Tuning a minibinder against a Halostella DUF7344 protein

A phenylalanine on a helix of the target, a DUF7344 domain-containing protein from Halostella, was the landmark of this site, with hydrophobic and charged side chains around it. All structures and binding effects here were computed, and none were measured.

Target sequence: MAESNQQVSQKRFTNSATDLPLDNVFEVLADQRRRNLLRYLLECDPPATVTEMADALLADAGTEGVEERRNLRISLHHVHLPKLDETGFVDYDAETNRVVGRNGIDQIAPYLDITETLER

Starting binder, 94 residues: SLERIKEIAKAVFYFSSLDEKAKKRIKELKKEIKEVKKEESEESEEELEELEEELELLQVARPILKNIVKSQKSRLPANIVKETEEELKENNNN

Modelled complex:
Amino acid sequence: MAESNQQVSQKRFTNSATDLPLDNVFEVLADQRRRNLLRYLLECDPPATVTEMADALLADAGTEGVEERRNLRISLHHVHLPKLDETGFVDYDAETNRVVGRNGIDQIAPYLDITETLER
Amino acid sequence: SLERIKEIAKAVFYFSSLDEKAKKRIKELKKEIKEVKKEESEESEEELEELEEELELLQVARPILKNIVKSQKSRLPANIVKETEEELKENNNN
């Protein structure tokens, strides 16, 4: 049996408040694409490729233009994934275009839940 | 750079709007919980658990959101904060 969501939420928030720099949480969560990337990485079987992530984000948005896919891959490769790597949320291998979530992703999950709940 | 400062300002208003939404949702949840408790069925017990979990999440989240907003907003130039707020109201209705 899973723990109640109440107990899990309290535990995660306590750890997040003490362990993560708020500036890193703030910066990473401010961009919708980075929020959606982190949500995808919490659910996928590692590793994920940049192509898989771009396709998933475009499918959710309902836009699948060739130019939009190219622009998204460029931004993921040059901006978003390096930032997630620098802040400790992913291991990004730019040579193979593969991404694995790190332990920081678990600590940020409660914040992602809040944004998802309240954006509806 | 100016672009990065503006991105930080947009993030400040995003988290501030989340706190305002959380305030409103907490009010709604308290009403919903009260109504669901009247039903006293097996299905309502599961619904009640979900509602109470969401309520507790939001009650824990609000102080954190307020601290994030306060910490970051004080580090921005006042003119940029005002400019960003006006842009967001015009473009995104946020």

The binder's first two helices met at that phenylalanine, target Phe26, and extended over target Phe13, Ile114 and Leu118. Each round changed the binder and was compared with the baseline, the best design up to that point.

Round 1. Ala22Val altered a helix 1 residue resting on target Leu118, and Glu56His a helix 2 residue against target Gln6. Predicted affinity dropped sharply. No reliable complex emerged, so there were no new contacts to inspect. Branched valine may have fitted the helix or the available space poorly, but either change could have been responsible.

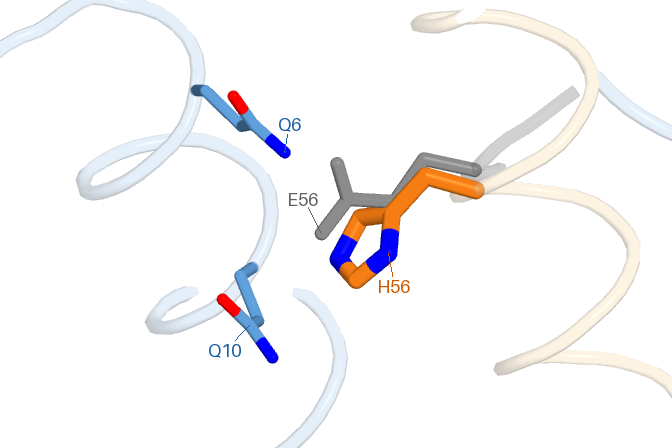
Glu56His near target Gln6 and Gln10, with the old side chain gray, the new one orange and target residues blue, as in all close-ups. Here and below, any dashes link polar atoms that lie close in one sampled model; the text goes by what most predictions agree on, which may be fewer bonds.

Round 2. Tyr14Gln replaced a helix 1 residue that hydrogen-bonded to target Arg35 and Glu119 and lay against Thr115, while Arg75Glu reversed a helix 2 charge that grazed target Asp23. The binder was expected to grip far more loosely than the baseline. Its placement became uncertain. Losing the ring and putting an acid near an aspartate were both plausible costs.

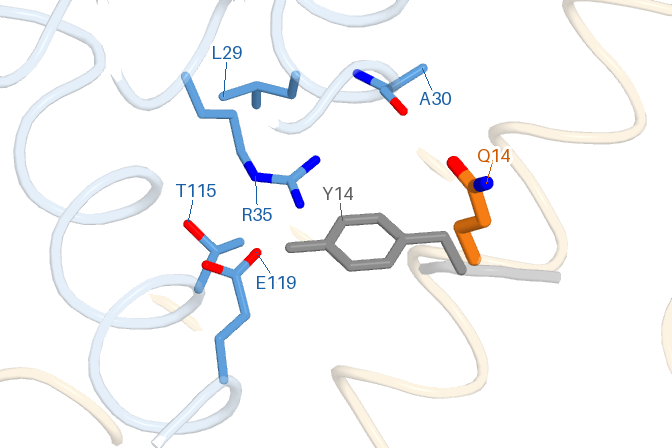
Tyr14Gln with target Leu29, Arg35, Thr115 and Glu119.

Round 3. Phe15Ser came with Leu57Ala and Ile64Phe. Phe15 had rested on target Phe26 and Leu29, Leu57 on target Phe13 and Ile114, and Ile64 on target Phe13. Modelled binding fell steeply, and no dependable pose was found. Two hydrophobic side chains shrank while another grew, which probably spoiled the fit across both helices.

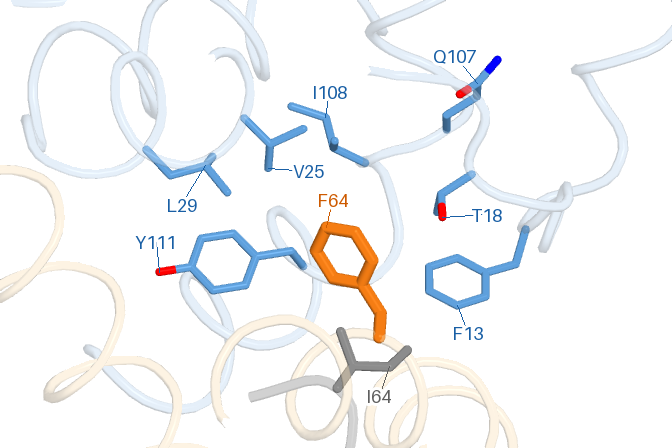
Ile64Phe among target residues including Phe13, Val25, Leu29 and Tyr111.

Round 4. Ala11Gly removed a helix 1 methyl group that sat against target Phe26 and Ala30. Predicted affinity improved, and this became the baseline. Glycine only brushed those residues, and binder Ile8 lost its Phe26 contact in this model. However, binder Arg4 now reached target Asn24 and Glu27, and binder Glu7 formed a salt bridge with target Arg34. Removing the methyl may have let the helix settle where its charged residues could pair.

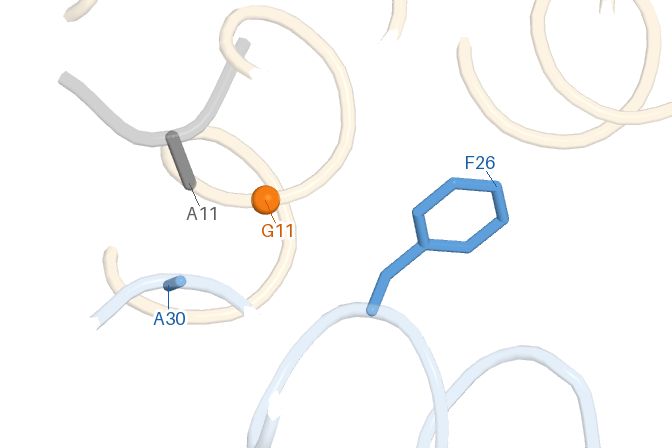
Ala11Gly beside target Phe26 and Ala30.

Round 5. Ser16Ala and Glu47Lys changed residues with no steady target contact. Gln72Lys changed a helix 2 residue that hydrogen-bonded to target Asp23 and touched Leu22 and Phe26. The binder was predicted to grip more tightly, and all three changes were kept. Lys72 formed a salt bridge with Asp23 and still lay against Phe26, while the other two stayed off the interface. The charge pair was the likeliest explanation, though it was not tested alone.

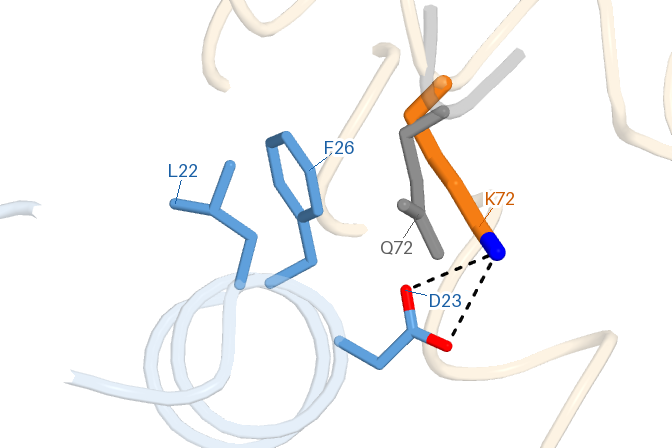
Gln72Lys with target Leu22, Asp23 and Phe26.

Round 6. Ile8Asn and Gly11Trp both fell in helix 1, where Ile8 touched target Asp23, Phe26 and Glu27, and Gly11 skimmed target Phe26 and Ala30. Computed binding was much weaker. Trp11 contacted target Phe26, Glu27 and Ala30, but Asn8 disengaged, the binder shifted and its Arg4 lost both partners. The large ring may have wedged the helix away.

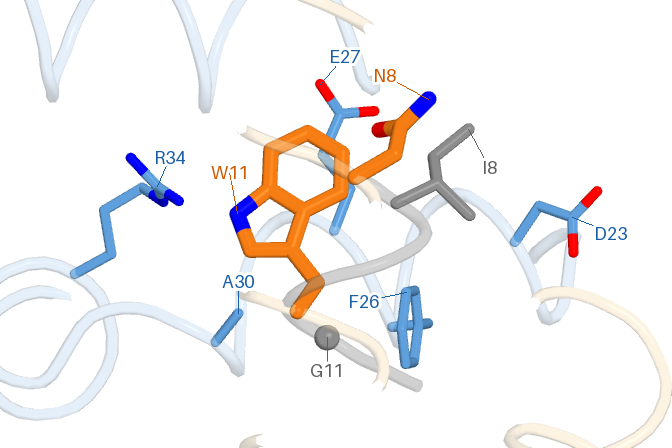
Gly11Trp and Ile8Asn near target Phe26, Glu27, Ala30 and Arg34.

Round 7. Arg4Asn replaced the residue hydrogen-bonded to target Asn24 and salt-bridged to Glu27, and Tyr14Trp the one bonded to target Arg35 and Glu119. Affinity was predicted to fall a long way. Asn4 made no lasting contact. Trp14 lay against target Leu29, Arg35 and Thr115 and kept the Glu119 hydrogen bond, but not the one to Arg35. Lost polar contacts at either position could have contributed.

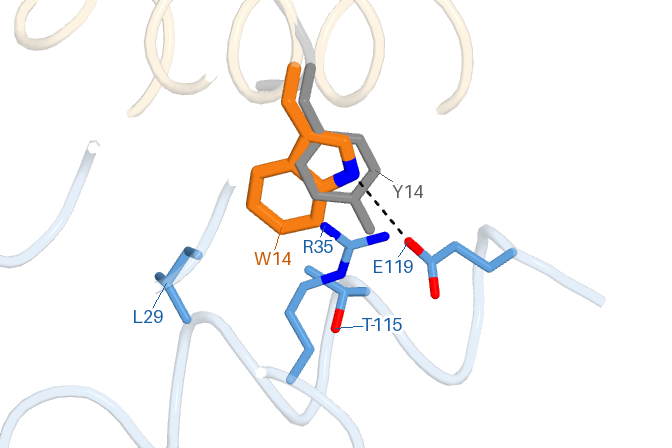
Tyr14Trp with target Leu29, Arg35, Thr115 and Glu119.

Round 8. Tyr14Leu, on its own, replaced the ring that rested on target Arg35 and Thr115 and hydrogen-bonded to Arg35 and Glu119. The modelled grip was looser than the baseline's. Leucine touched target Leu29 and Arg35 but could make neither hydrogen bond. Hydrophobic bulk alone seemed insufficient here, since tyrosine's hydroxyl can both accept from an arginine and donate to a glutamate.

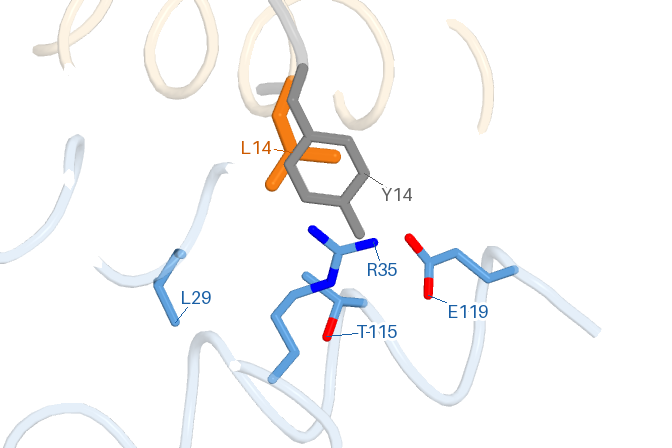
Tyr14Leu with target Leu29, Arg35, Thr115 and Glu119.

Round 9. Glu7His, Ala22Leu and Pro63Ser came together. Glu7 had paired with target Arg34 and touched Glu27 and Ala30, Ala22 had rested on target Leu118, and Pro63 had no regular contact. Predicted binding was greatly reduced. His7 lost the salt bridge and only grazed the target, Leu22 stayed on Leu118, and Ser63 remained uninvolved. Binder Tyr14 also lost its bond to target Arg35, so weaker anchoring of helix 1 was a likely cause.

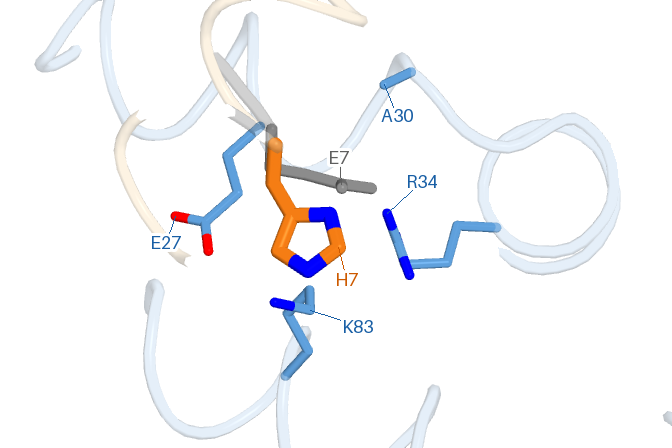
Glu7His near target Glu27, Ala30, Arg34 and Lys83.

Round 10. Glu7Gln neutralized the partner of target Arg34. In helix 2, Val60Pro replaced a contact with target Ser9, and Val69Gly a faint one with target Phe26. Computed affinity fell heavily. Gln7 held Arg34 by a hydrogen bond instead of a salt bridge, and neither Pro60 nor Gly69 engaged the target. Proline and glycine both tend to destabilize helices, which may have compounded the lost charge.

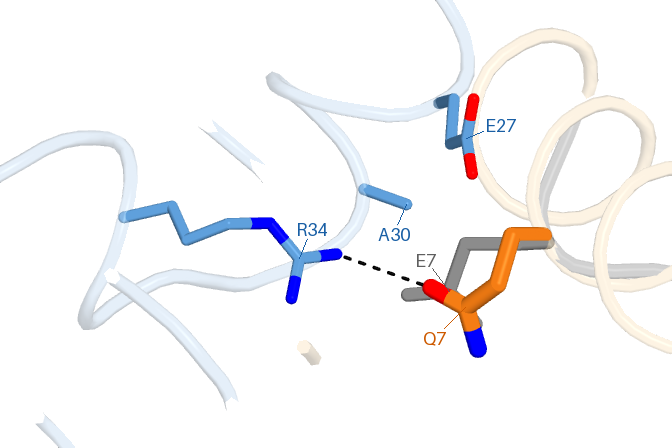
Glu7Gln with target Glu27, Ala30 and Arg34.

Round 11. Arg4Met removed the charge facing target Asn24 and Glu27, and Leu18Gly the helix 1 side chain lying on target Thr115 and Leu118. The binder was expected to hold on much more weakly. Met4 found no steady partner, Gly18 hardly reached Leu118, and binder Ala22 lost that contact too. Helix 1 had probably loosened at both ends.

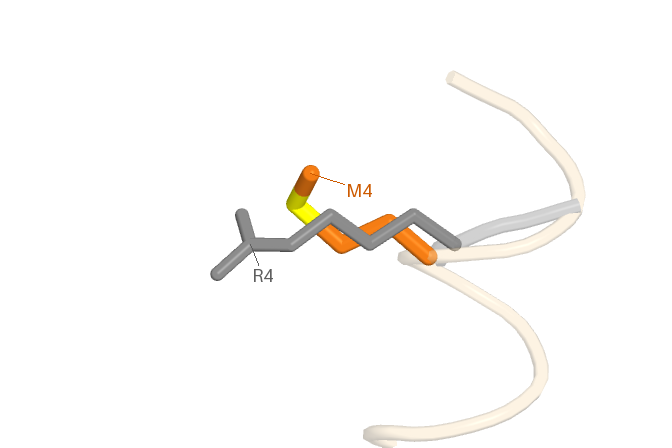
Arg4Met, with the old binder laid onto the new pose and no target residue close enough to draw.

Round 12. Arg4Ala, with no other change, trimmed the side chain bonded to target Asn24 and Glu27. Modelled binding weakened. Alanine just brushed Glu27, and binder Glu7 slipped off target Ala30. Because alanine suits helices well, the loss most likely reflected the missing reach and positive charge.

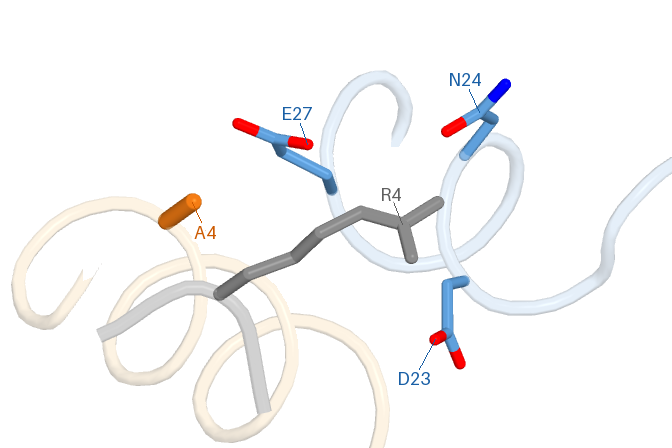
Arg4Ala near target Asp23, Asn24 and Glu27.

Round 13. Arg4Glu, Tyr14His and Lys72Pro altered three polar anchors, whose target partners were Asn24 and Glu27, Arg35 and Glu119, and Asp23, respectively. Predicted affinity was far lower. Glu4 put a negative charge beside Glu27, His14 kept its hydrogen bond only to Glu119, and Pro72 touched target Phe26 without a salt bridge. Repulsion, lost bonds and a helical proline could all have played a part.

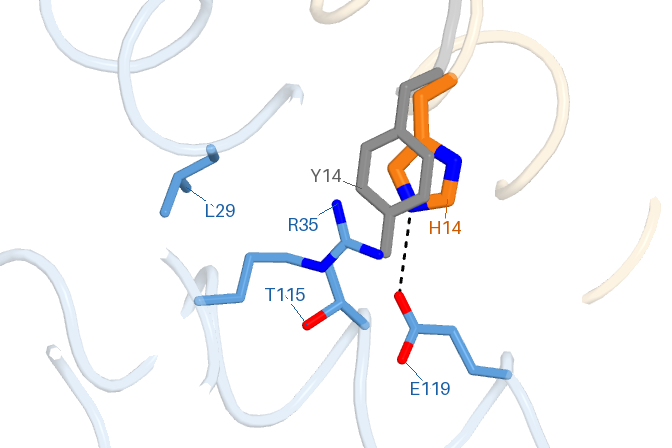
Tyr14His with target Leu29, Arg35, Thr115 and Glu119.

Round 14. Ile8Phe enlarged the helix 1 residue nestled against target Asp23, Phe26 and Glu27. The computed grip was looser than the baseline's. Phe8 touched only Phe26, the binder moved, and its Arg4 let go of target Asn24 and Glu27. Isoleucine's compact shape apparently held the helix in a position that the ring could not.

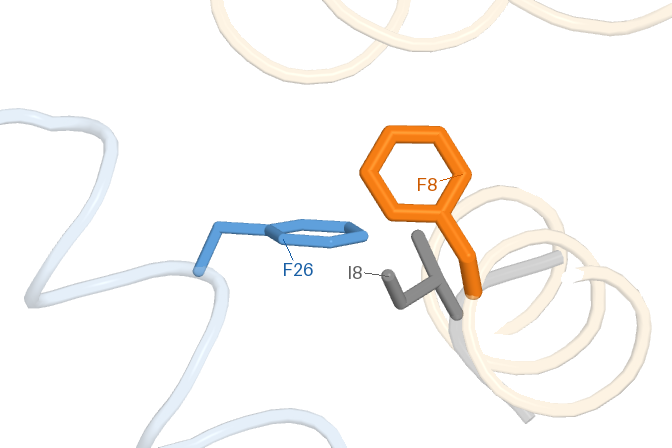
Ile8Phe beside target Phe26, with the old binder laid onto the new pose.

Round 15. Ile8Ala came with Phe15Tyr and Ile64Met. Ile8 had touched target Asp23, Phe26 and Glu27, Phe15 target Val25, Phe26, Leu29 and Tyr111, and Ile64 target Phe13. Binding was predicted to weaken greatly. Ala8 lost contact, Tyr15 hydrogen-bonded to the target backbone at Phe26 and Ala30, and Met64 spread onto target Leu22, Phe26 and Tyr111. The binder shifted and its Arg4 came free, a cost the new contacts apparently did not repay.

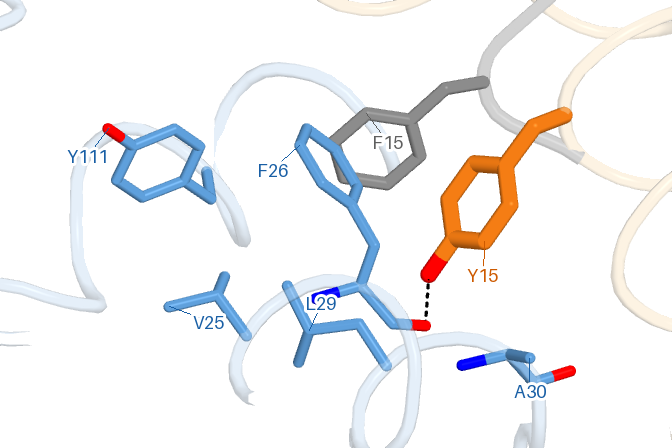
Phe15Tyr among target Val25, Phe26, Leu29, Ala30 and Tyr111.

Round 16. Asp19Ala in helix 1 and Val81Leu in helix 3 changed residues that had no steady target contact. Predicted affinity rose, and both joined the baseline. Neither new residue engaged the target, so contacts did not explain the gain. Both favor helices more than the residues they replaced and may have steadied the fold.

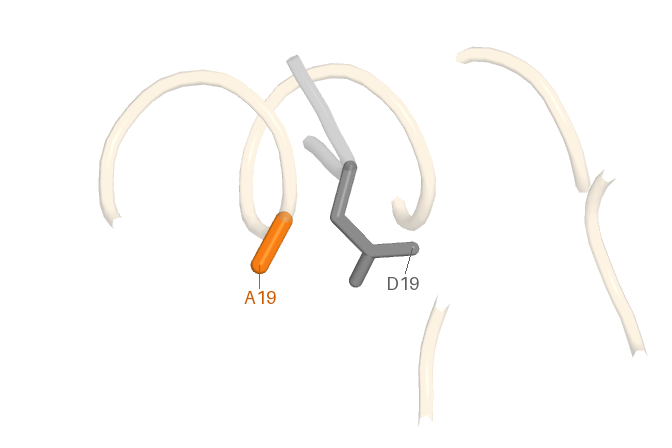
Asp19Ala, with no target residue close enough to draw.

Round 17. Glu52Pro, Glu53Met and Leu58Arg all fell in helix 2, where Leu58 rested on target Leu118 and neither glutamate made lasting contact. The binder was predicted to grip far more loosely, and no trustworthy complex was obtained. Proline may have disrupted the helix, and arginine was probably a poor match for the hydrophobic surface.

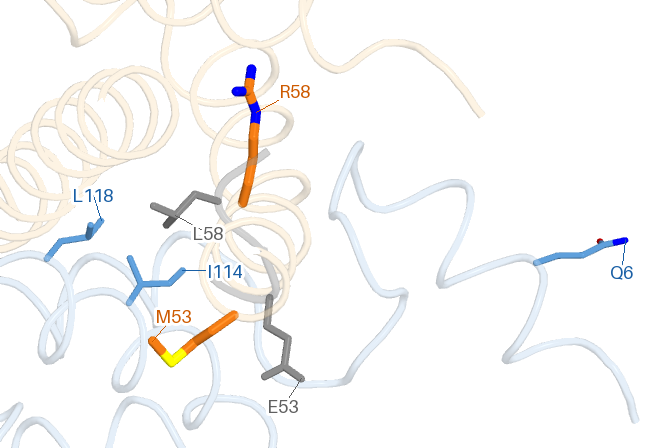
Leu58Arg and Glu53Met with target Gln6, Ile114 and Leu118.

The best design came from round 16 and carried Ala11Gly, Ser16Ala, Asp19Ala, Glu47Lys, Gln72Lys and Val81Leu. Its predicted binding was far better than that of the starting binder, and its interface was confidently modelled.

Final binder: SLERIKEIAKGVFYFASLAEKAKKRIKELKKEIKEVKKEESEESEEKLEELEEELELLQVARPILKNIVKSKKSRLPANILKETEEELKENNNN

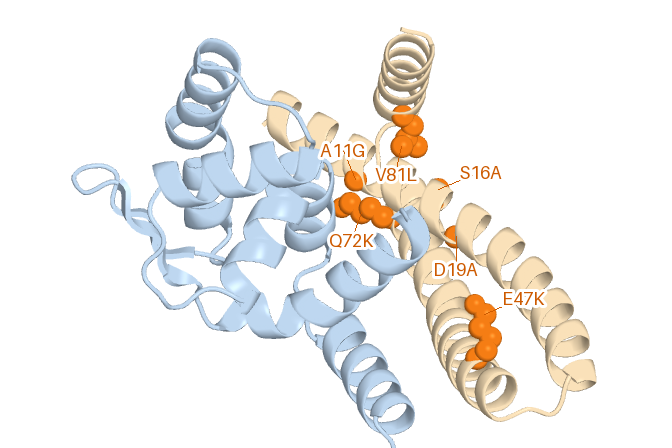
The final complex, with the target pale blue, the binder pale orange and side chains that differ from the start as orange spheres.

The predictions favored a hydrophobic center edged by matched polar groups. Binder Ile8, Val12, Phe15 and Ile68 surrounded target Phe26, while binder Leu18, Ala22, Leu57, Leu58, Ala61 and Ile64 covered target Leu118, Ile114 and Phe13. Single changes supported a compact isoleucine at binder position 8, glycine at 11, arginine at 4 for target Asn24 and Glu27, and tyrosine at 14 for target Arg35 and Glu119. An acid at 7 for target Arg34 and lysine at 72 for target Asp23 also looked useful, though that evidence came from combined changes.

The models argued against large rings at binder positions 8 and 11, an acid facing target Glu27, shrunken or charged residues in the hydrophobic center, and new prolines in helix 2. Apart from the ring at 8, these were tried only alongside other changes, so they remained likely hazards rather than isolated causes.